Scientist: The target is the HTH-type transcriptional repressor YtrA, from Bacillota.

Target sequence: MLFSISPRNPVPLYQQIVEQIRAKILAGELPPGSQLPSIRELAKELTTSMITTKRAYLELEKEGLLITRPGLGTFVAGVRPEMVASLKQARVKEHLQAAIQEARRVGMQDQELRALLEELLEWGGEPPG

Starting minibinder: DLDEEEIEELFEFFEIAERLDDLDEEEMQELMRRNDEIERRLRDGRFRERIIRDRRLRRQFGEALGGLSEDEFERYLRRLQ

The predicted pose of the binder on its target:
């Protein structure tokens, strides 16, 4: 499992882990029933504490995204109906975030981006050629 | 050496951390609070150096943090800065 952990990110490390695992689950990259690394394995991979990784896993369990089976490990939980809507939103959000990031790299203003999005929405979801 | 209060706080932290798999929610939140305090103190050069110089404390921290090797523990300390 690949993580993009940054010390320059003001977000606490455990929360970066939570956000990235949640994104992978909701995007379908970690399907229901997938086994995650143990908290010890993840702590070593990320060069952080077992306490930090345990906190992250507990937060995801509290959200209903992970389930721990004693003696067997931690797994992605089954998909609830409300999570189906969240999965759809997460996939669209990923693409929108990438587009926003690229627009900013090329100097496109937010107003220009909004106008472009409105234009694309007007052709009814079919690309113009 | 660490003063008596610092030693007591460290050993309480190690004791709770050894039970990581058995902690209830209140105990886990207490452990997280202690971990946050210890990480702040590890950014203090004096506390950090005293931990590094004491082989026993280095081993106990490495074990509490996930069984980190000495190289892994040093990388962990750099991440805190």
């Amino acid at each position: 499992m690949l993580f993009s952990i940054s010390p320059r990110n003001p977000v606490p490390l455990y929360q970066q882990i939570v956000e990235q695992i949640r994104a992978k689950i909701l995007a379908g990259e970690l399907p229901p029933g997938s086994q995650l690394p143990s908290i010890r394995e993840l702590a070593k991979e990320l060069t952080t504490s077992m306490i930090t990784t345990k906190r992250a896993y507990l937060e995801l369990e509290k959200e209903g995204l992970l389930i721990t089976r004693p003696g067997l490990g931690t797994f992605v939980a089954g998909v609830r109906p409300e999570m189906v809507a969240s999965l759809k939103q997460a996939r669209v959000k990923e693409h929108l975030q990438a587009a926003i990031q690229e627009a900013r790299r090329v100097g496109m203003q937010d107003q220009e981006l909004r106008a472009l999005l409105e234009e694309l929405l007007e052709w009814g979801g079919e690309p113009p050629g | 050496d660490l003063d008596e209060e610092e030693i007591e706080e460290l050993f309480e932290f190690f004791e709770i951390a050894e039970r990581l798999d058995d902690l209830d929610e209140e105990e886990m939140q207490e452990l997280m609070r202690r971990n946050d305090e210890i990480e702040r103190r590890l950014r203090d050069g004096r506390f950090r150096e005293r931990i590094i110089r004491d082989r026993r404390l280095r081993r106990q921290f490495g074990e509490a943090l996930g069984g980190l090797s000495e190289d892994e523990f040093e990388r962990y300390l750099r991440r805190l800065q």

Colleague: All structures and binding changes here are computed predictions, unconfirmed by measurement.

Scientist: What comes of phenylalanine in place of Leu42 and glutamine in place of Arg43, in the binder's second helix?

Colleague: The pair is predicted to be beneficial, and this design becomes the current lead. Neither position contacts the target steadily, before or after. Elsewhere, binder Phe14 gains packing against target Ile51 and binder Glu18 a salt bridge to target Arg40, while binder Leu20 and Gly66 lose contacts. The effect seems indirect, and neither substitution can be credited alone.

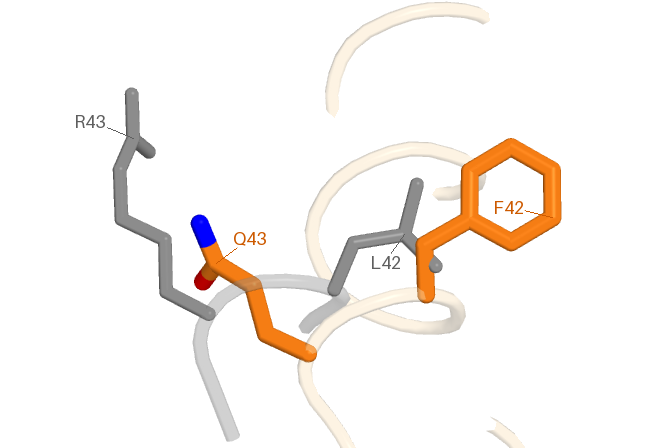
Phe42 and Gln43 replace Leu42 and Arg43, with old side chains gray, new ones orange and target residues blue, though none is near enough to appear here. Here and below, any dashes link polar atoms that lie close in one sampled model; a bond that most other predictions lack is treated as absent in the text.

Scientist: And leucine in place of Phe13, in the binder's first helix?

Colleague: That is predicted to be strongly deleterious. Both side chains rest against target Ile51, but binder Glu18 loses its packing with target Arg40, and binder Glu72 its salt bridge to target Lys44. The altered shape may disturb how the binder sits.

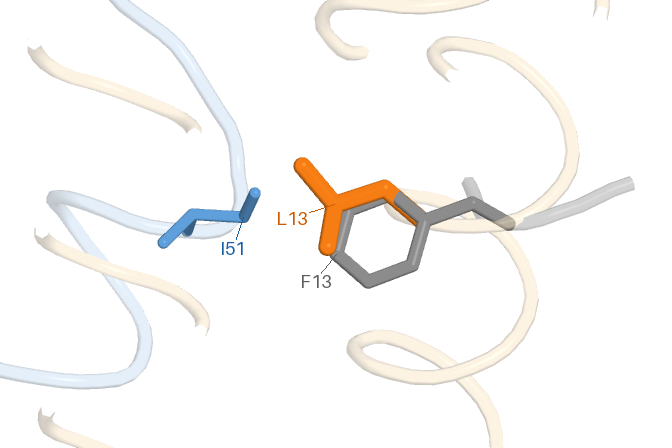
Leucine in place of Phe13, with target Ile51.

Scientist: How about lysine in place of Leu31 in the second helix, with glutamate in place of Gly66 in a binder loop?

Colleague: Together they are predicted to be strongly deleterious. In the current lead, Leu31 lies against target Ile51, and Gly66 grazes target Arg40, Ala43, Lys44 and Met50. The new design cannot be placed reliably, so burying a charge or crowding the loop are only possible explanations.

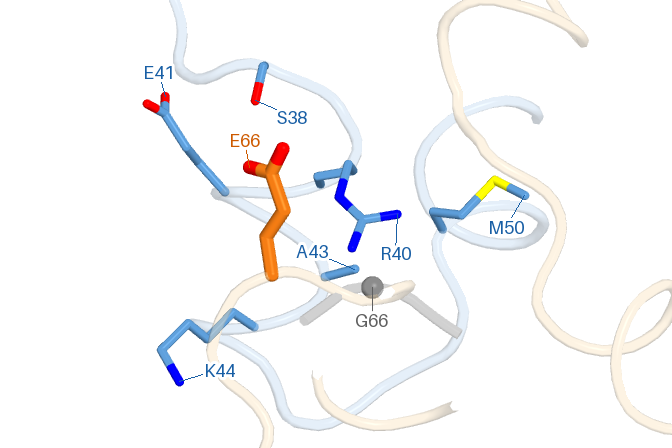
Glutamate in place of Gly66, overlaid on the earlier pose, with target Ser38, Arg40, Glu41, Ala43, Lys44 and Met50.

Scientist: What does phenylalanine in place of Leu65 do in the binder's fourth helix?

Colleague: It is predicted to be strongly deleterious. Leu65 sits against target Ser49 and shares a backbone hydrogen bond with target Met50. With phenylalanine, no dependable binding arrangement emerges, so contacts cannot supply a reason.

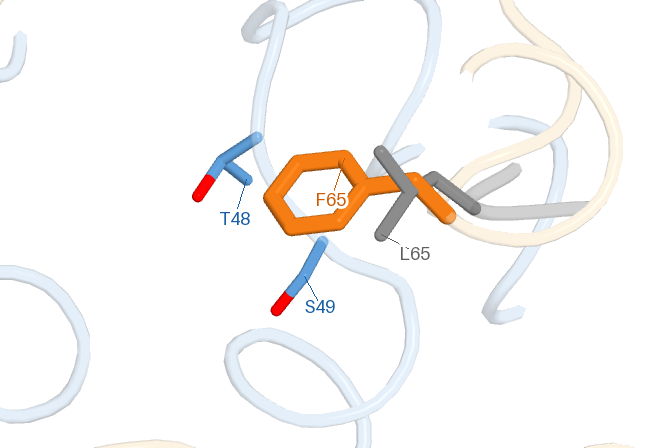
Phenylalanine in place of Leu65, with target Thr48 and Ser49.

Scientist: And valine in place of Leu23, in a binder loop?

Colleague: This substitution is predicted to be deleterious. Leucine brushes target Lys54 and Leu58, which the shorter valine apparently cannot reach steadily. Binder Leu20 gains some packing, but binder Phe14 and Glu18 lose theirs.

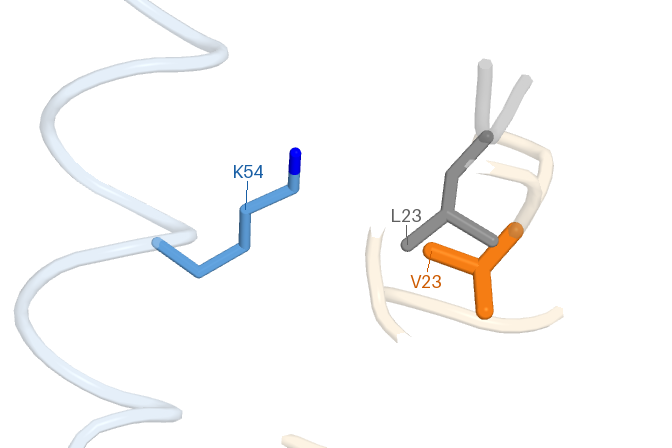
Valine in place of Leu23, with target Lys54.

Scientist: What about tyrosine in place of the binder's Leu65?

Colleague: Tyrosine is predicted to be beneficial and joins the current lead. The binder shifts, and the ring spreads across the target loop of Thr47, Thr48 and Ser49. The backbone bond to target Met50 passes to binder Ala64, and binder Asn35 gains a hydrogen bond to target Thr52. Binder Leu20 picks up packing, while the earlier gains at Phe14 and Glu18 disappear. Since phenylalanine fares poorly, the hydroxyl may be what suits this polar loop.

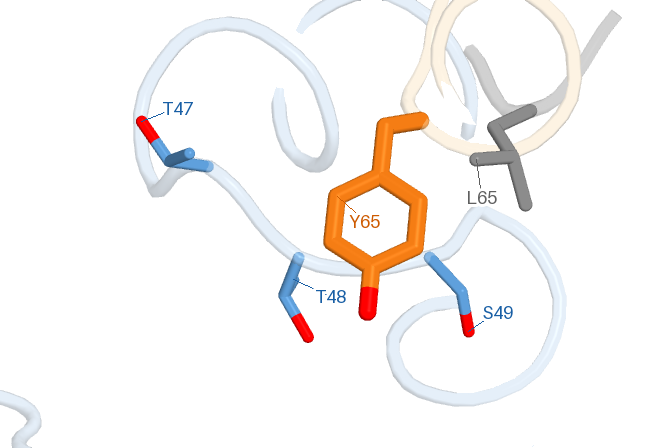
Tyrosine in place of Leu65, with target Thr47, Thr48 and Ser49.

Scientist: How does threonine in place of Asn35 fare, in the binder's second helix?

Colleague: It is predicted to be deleterious. Threonine still meets target Ile51 but lacks asparagine's hydrogen bonds to target Ser49 and Thr52. The longer amide probably reaches polar partners that threonine cannot.

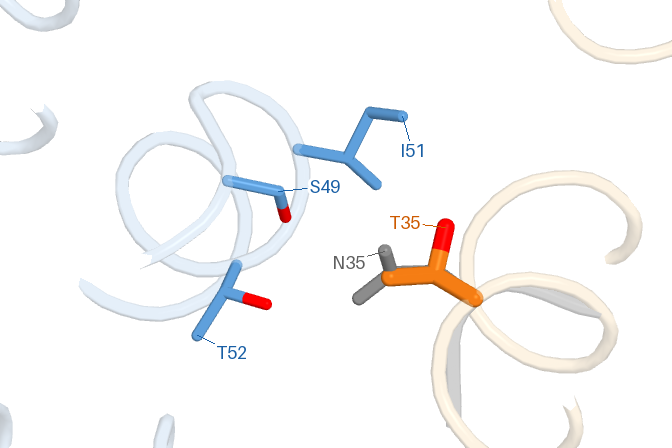
Threonine in place of Asn35, with target Ser49, Ile51 and Thr52.

Scientist: And aspartate in place of the binder's Phe13?

Colleague: Aspartate there is predicted to be deleterious. The contact with target Ile51 vanishes, plausibly because a short, charged side chain is a poor partner for a hydrocarbon surface.

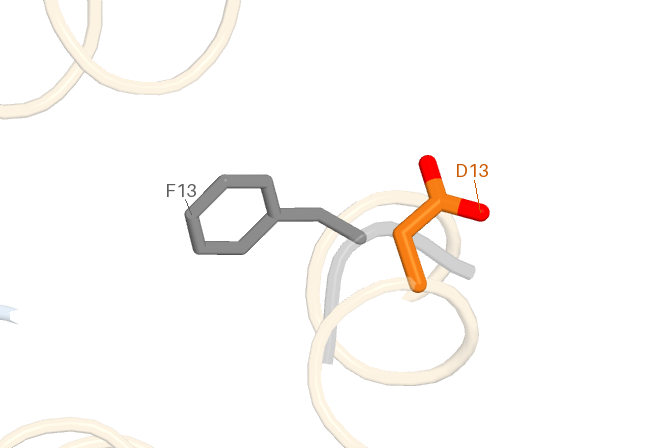
Aspartate in place of Phe13, with the old binder overlaid on the new pose and no target residue near enough to draw.

Scientist: What happens with tryptophan in place of Gly66, in the binder loop?

Colleague: The change is predicted to be strongly deleterious. Where glycine only skims the target, tryptophan presses against its Thr48 and Ser49. Binder Tyr65 leaves target Thr47 and takes over the backbone bond to target Met50, and binder Glu63 loses its salt bridge to target Arg40. The bulky ring seems to push its neighbors out of position.

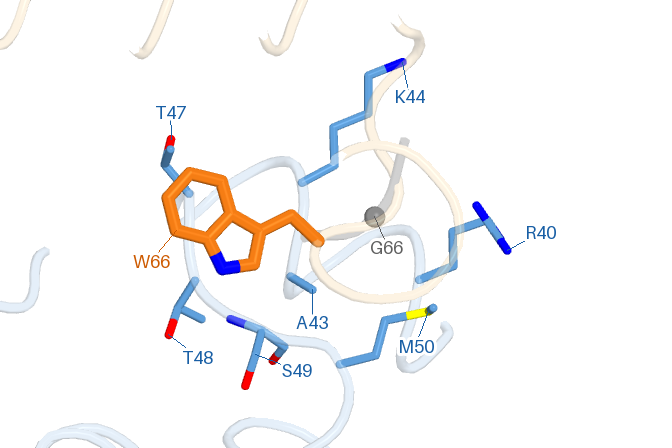
Tryptophan in place of Gly66, with target Arg40, Ala43, Lys44 and Thr47 through Met50.

Scientist: Suppose the binder's first helix has isoleucine in place of Phe13 and glycine in place of Ala17?

Colleague: That combination is predicted to be neutral, so the current lead stands. Contact with target Ile51 becomes marginal at position 13 and stays marginal at 17. Binder Asp36 loses its salt bridge to target Arg55, while binder Met32 reaches target Tyr14 and binder Glu39 hydrogen-bonds to target Thr48. These changes may cancel out.

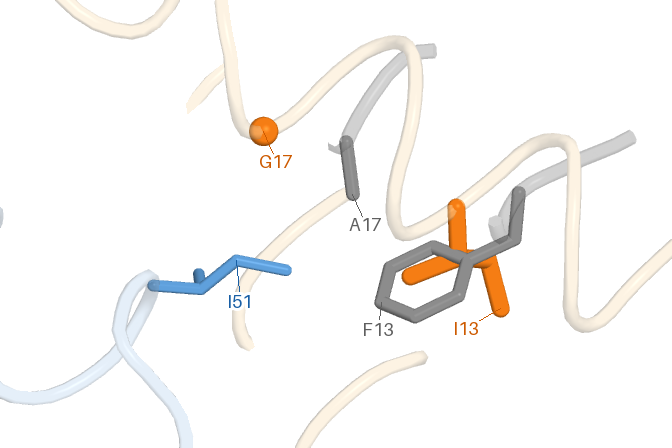
Isoleucine and glycine in place of Phe13 and Ala17, with target Ile51.

Scientist: And glycine in place of Met28, in the binder's second helix?

Colleague: It is predicted to be neutral and is not kept. Methionine leans on target Lys54, whereas glycine makes no lasting contact, which suggests that this packing contributes little.

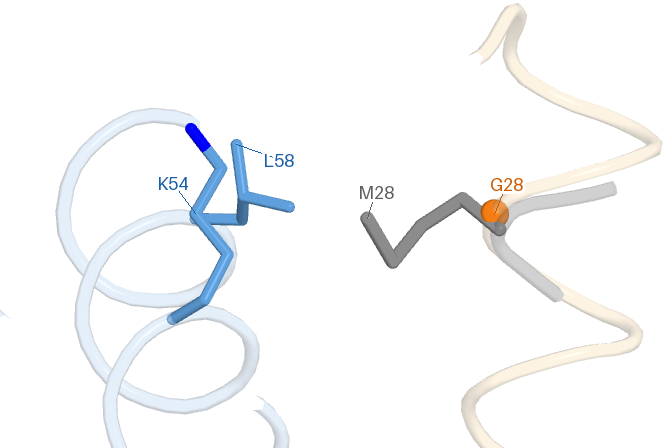
Glycine in place of Met28, with target Lys54 and Leu58.

Scientist: What about tyrosine in place of Arg79, in the binder's fifth helix?

Colleague: This too is predicted to be neutral, and arginine stays. A backbone hydrogen bond with target Arg8 gives way to a glancing contact, so that bond appears dispensable.

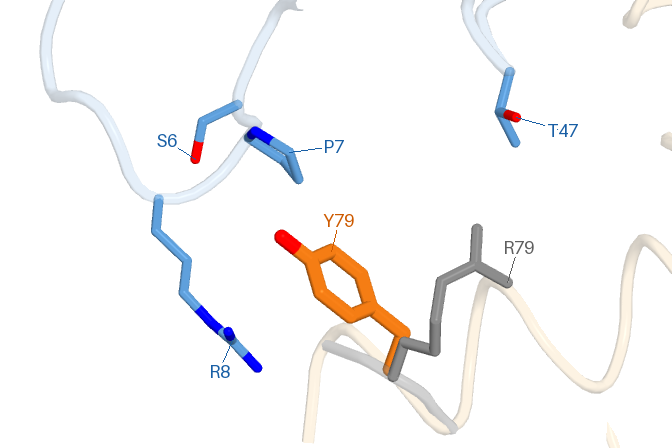
Tyrosine in place of Arg79, with target Ser6, Pro7, Arg8 and Thr47.

Scientist: And leucine in place of Ala64, in the binder's fourth helix?

Colleague: Leucine is predicted to be strongly beneficial, making this design the current lead. It keeps the backbone hydrogen bond with target Met50 and adds packing against target Ser49 and Ile51. The larger hydrophobic side chain probably fills space that alanine leaves open, and may shield that bond from water.

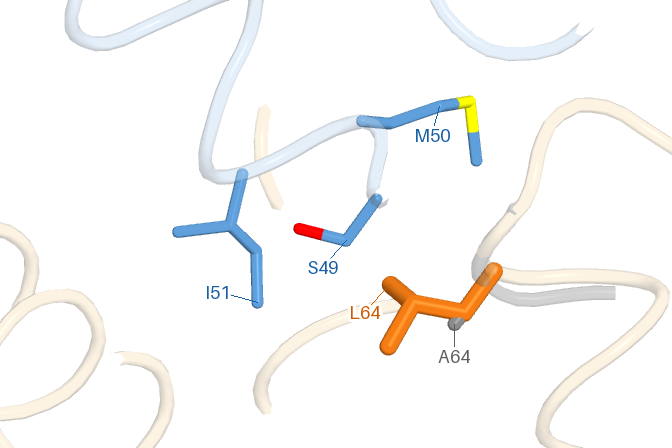
Leucine in place of Ala64, with target Ser49, Met50 and Ile51.

Scientist: With that installed, what does leucine in place of the binder's Tyr65 do?

Colleague: The reversion is predicted to be strongly deleterious. Leucine retains target Ser49 and makes a backbone bond with target Met50, but leaves target Thr47 and Thr48. New contacts from binder Ala17 to target Ile51 and binder Glu25 to target Lys62 apparently cannot replace tyrosine's coverage of the loop.

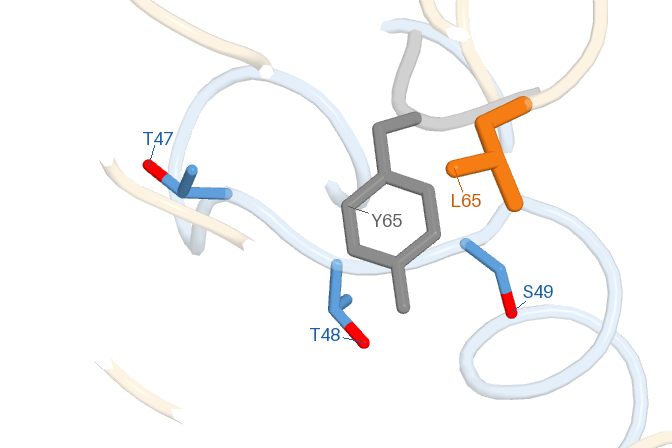
Leucine in place of Tyr65, with target Thr47, Thr48 and Ser49.

Scientist: How about methionine in place of Leu20, in a binder loop?

Colleague: The exchange is predicted to be neutral, and leucine remains. Both nestle against target Met50, Ile51 and Lys54, so either hydrophobic side chain seems adequate.

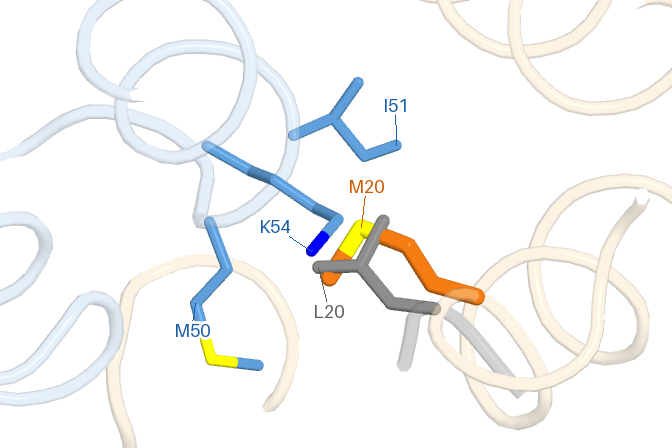
Methionine in place of Leu20, with target Met50, Ile51 and Lys54.

Scientist: What of arginine in place of Met32 in the second helix, with phenylalanine in place of Leu68 in a binder loop?

Colleague: The two together are predicted to be strongly deleterious. Methionine lies along target Arg55, whereas arginine brings a second positive charge close to it. Phenylalanine keeps leucine's contact with target Lys44 and adds target Thr47. Repulsion is a plausible cause, but neither substitution is seen alone.

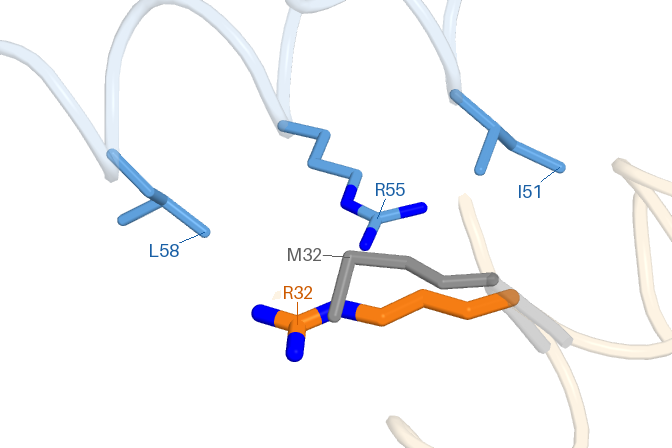
Arginine in place of Met32, with target Ile51, Arg55 and Leu58.

Scientist: And aspartate in place of Phe11 with histidine in place of Tyr76, in the binder's first and fifth helices?

Colleague: They are predicted to be neutral and are not carried forward. Position 11 has no stable target contact either way, and histidine's ring meets target Thr47 as tyrosine's does. Binder Leu20 slips off target Ile51 without evident net cost.

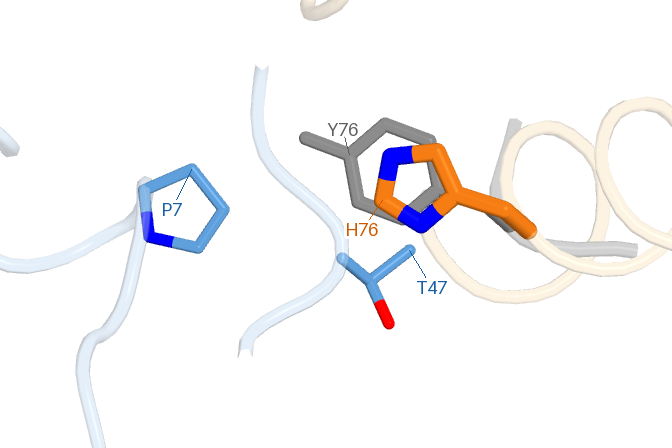
Histidine in place of Tyr76, with target Pro7 and Thr47.

Scientist: What about phenylalanine in place of both Asp21, in a binder loop, and Leu64, in the fourth helix?

Colleague: This pair is predicted to be strongly deleterious. Position 21 trades a salt bridge with target Lys54 for packing against target Ile39, while position 64 keeps the same partners and backbone bond. The lost charge pair, a poorer fit of the larger ring at 64, or both could be responsible.

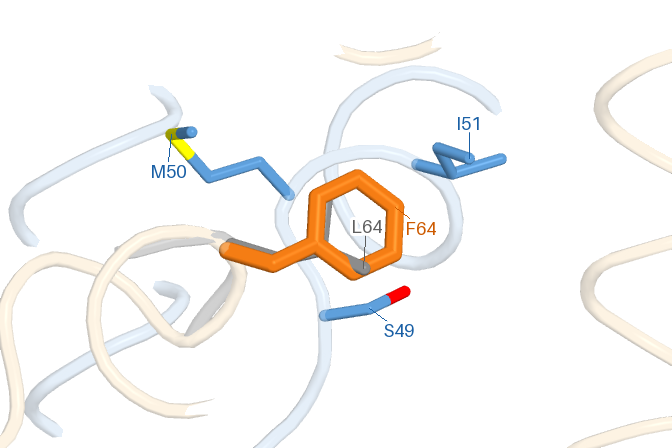
Phenylalanine in place of Leu64, with target Ser49, Met50 and Ile51.

Scientist: Which design is best overall?

Colleague: The one carrying Phe42, Gln43, Leu64 and Tyr65. It is predicted to bind far better than the starting design, and its interface is modelled with confidence.

Final sequence: DLDEEEIEELFEFFEIAERLDDLDEEEMQELMRRNDEIERRFQDGRFRERIIRDRRLRRQFGELYGGLSEDEFERYLRRLQ

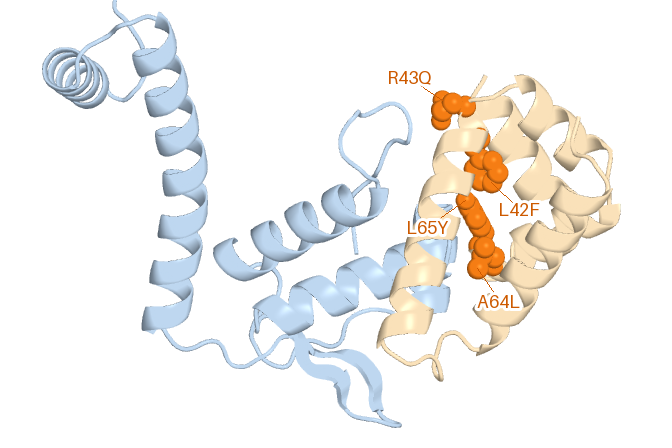
The whole final complex, with the target pale blue, the binder pale orange and side chains that differ from the start as orange spheres.

Scientist: So what does this target want from a binder?

Colleague: The predictions favor close coverage of the target from Thr47 to Thr52. On the binder, that means leucine at 64 against target Ser49 and Ile51, with its backbone bonded to target Met50. It also means tyrosine at 65 across the target loop, and asparagine at 35 to hydrogen-bond with target Ser49 and Thr52.

Around this center, they favor hydrophobic side chains facing target Ile51, though shape seems to matter: binder Phe13 outperforms both leucine and aspartate, while isoleucine is tolerated alongside glycine at 17. Keeping binder Leu31, Met32 and Asp21 looks prudent, but that evidence comes from paired substitutions, as does the benefit of Phe42 and Gln43. Binder positions 11, 20, 28, 76 and 79 tolerate the replacements tried.

The predictions argue against phenylalanine or leucine at binder position 65, bulk at Gly66, shortening Leu23 to valine and, more tentatively, a positive charge beside target Arg55.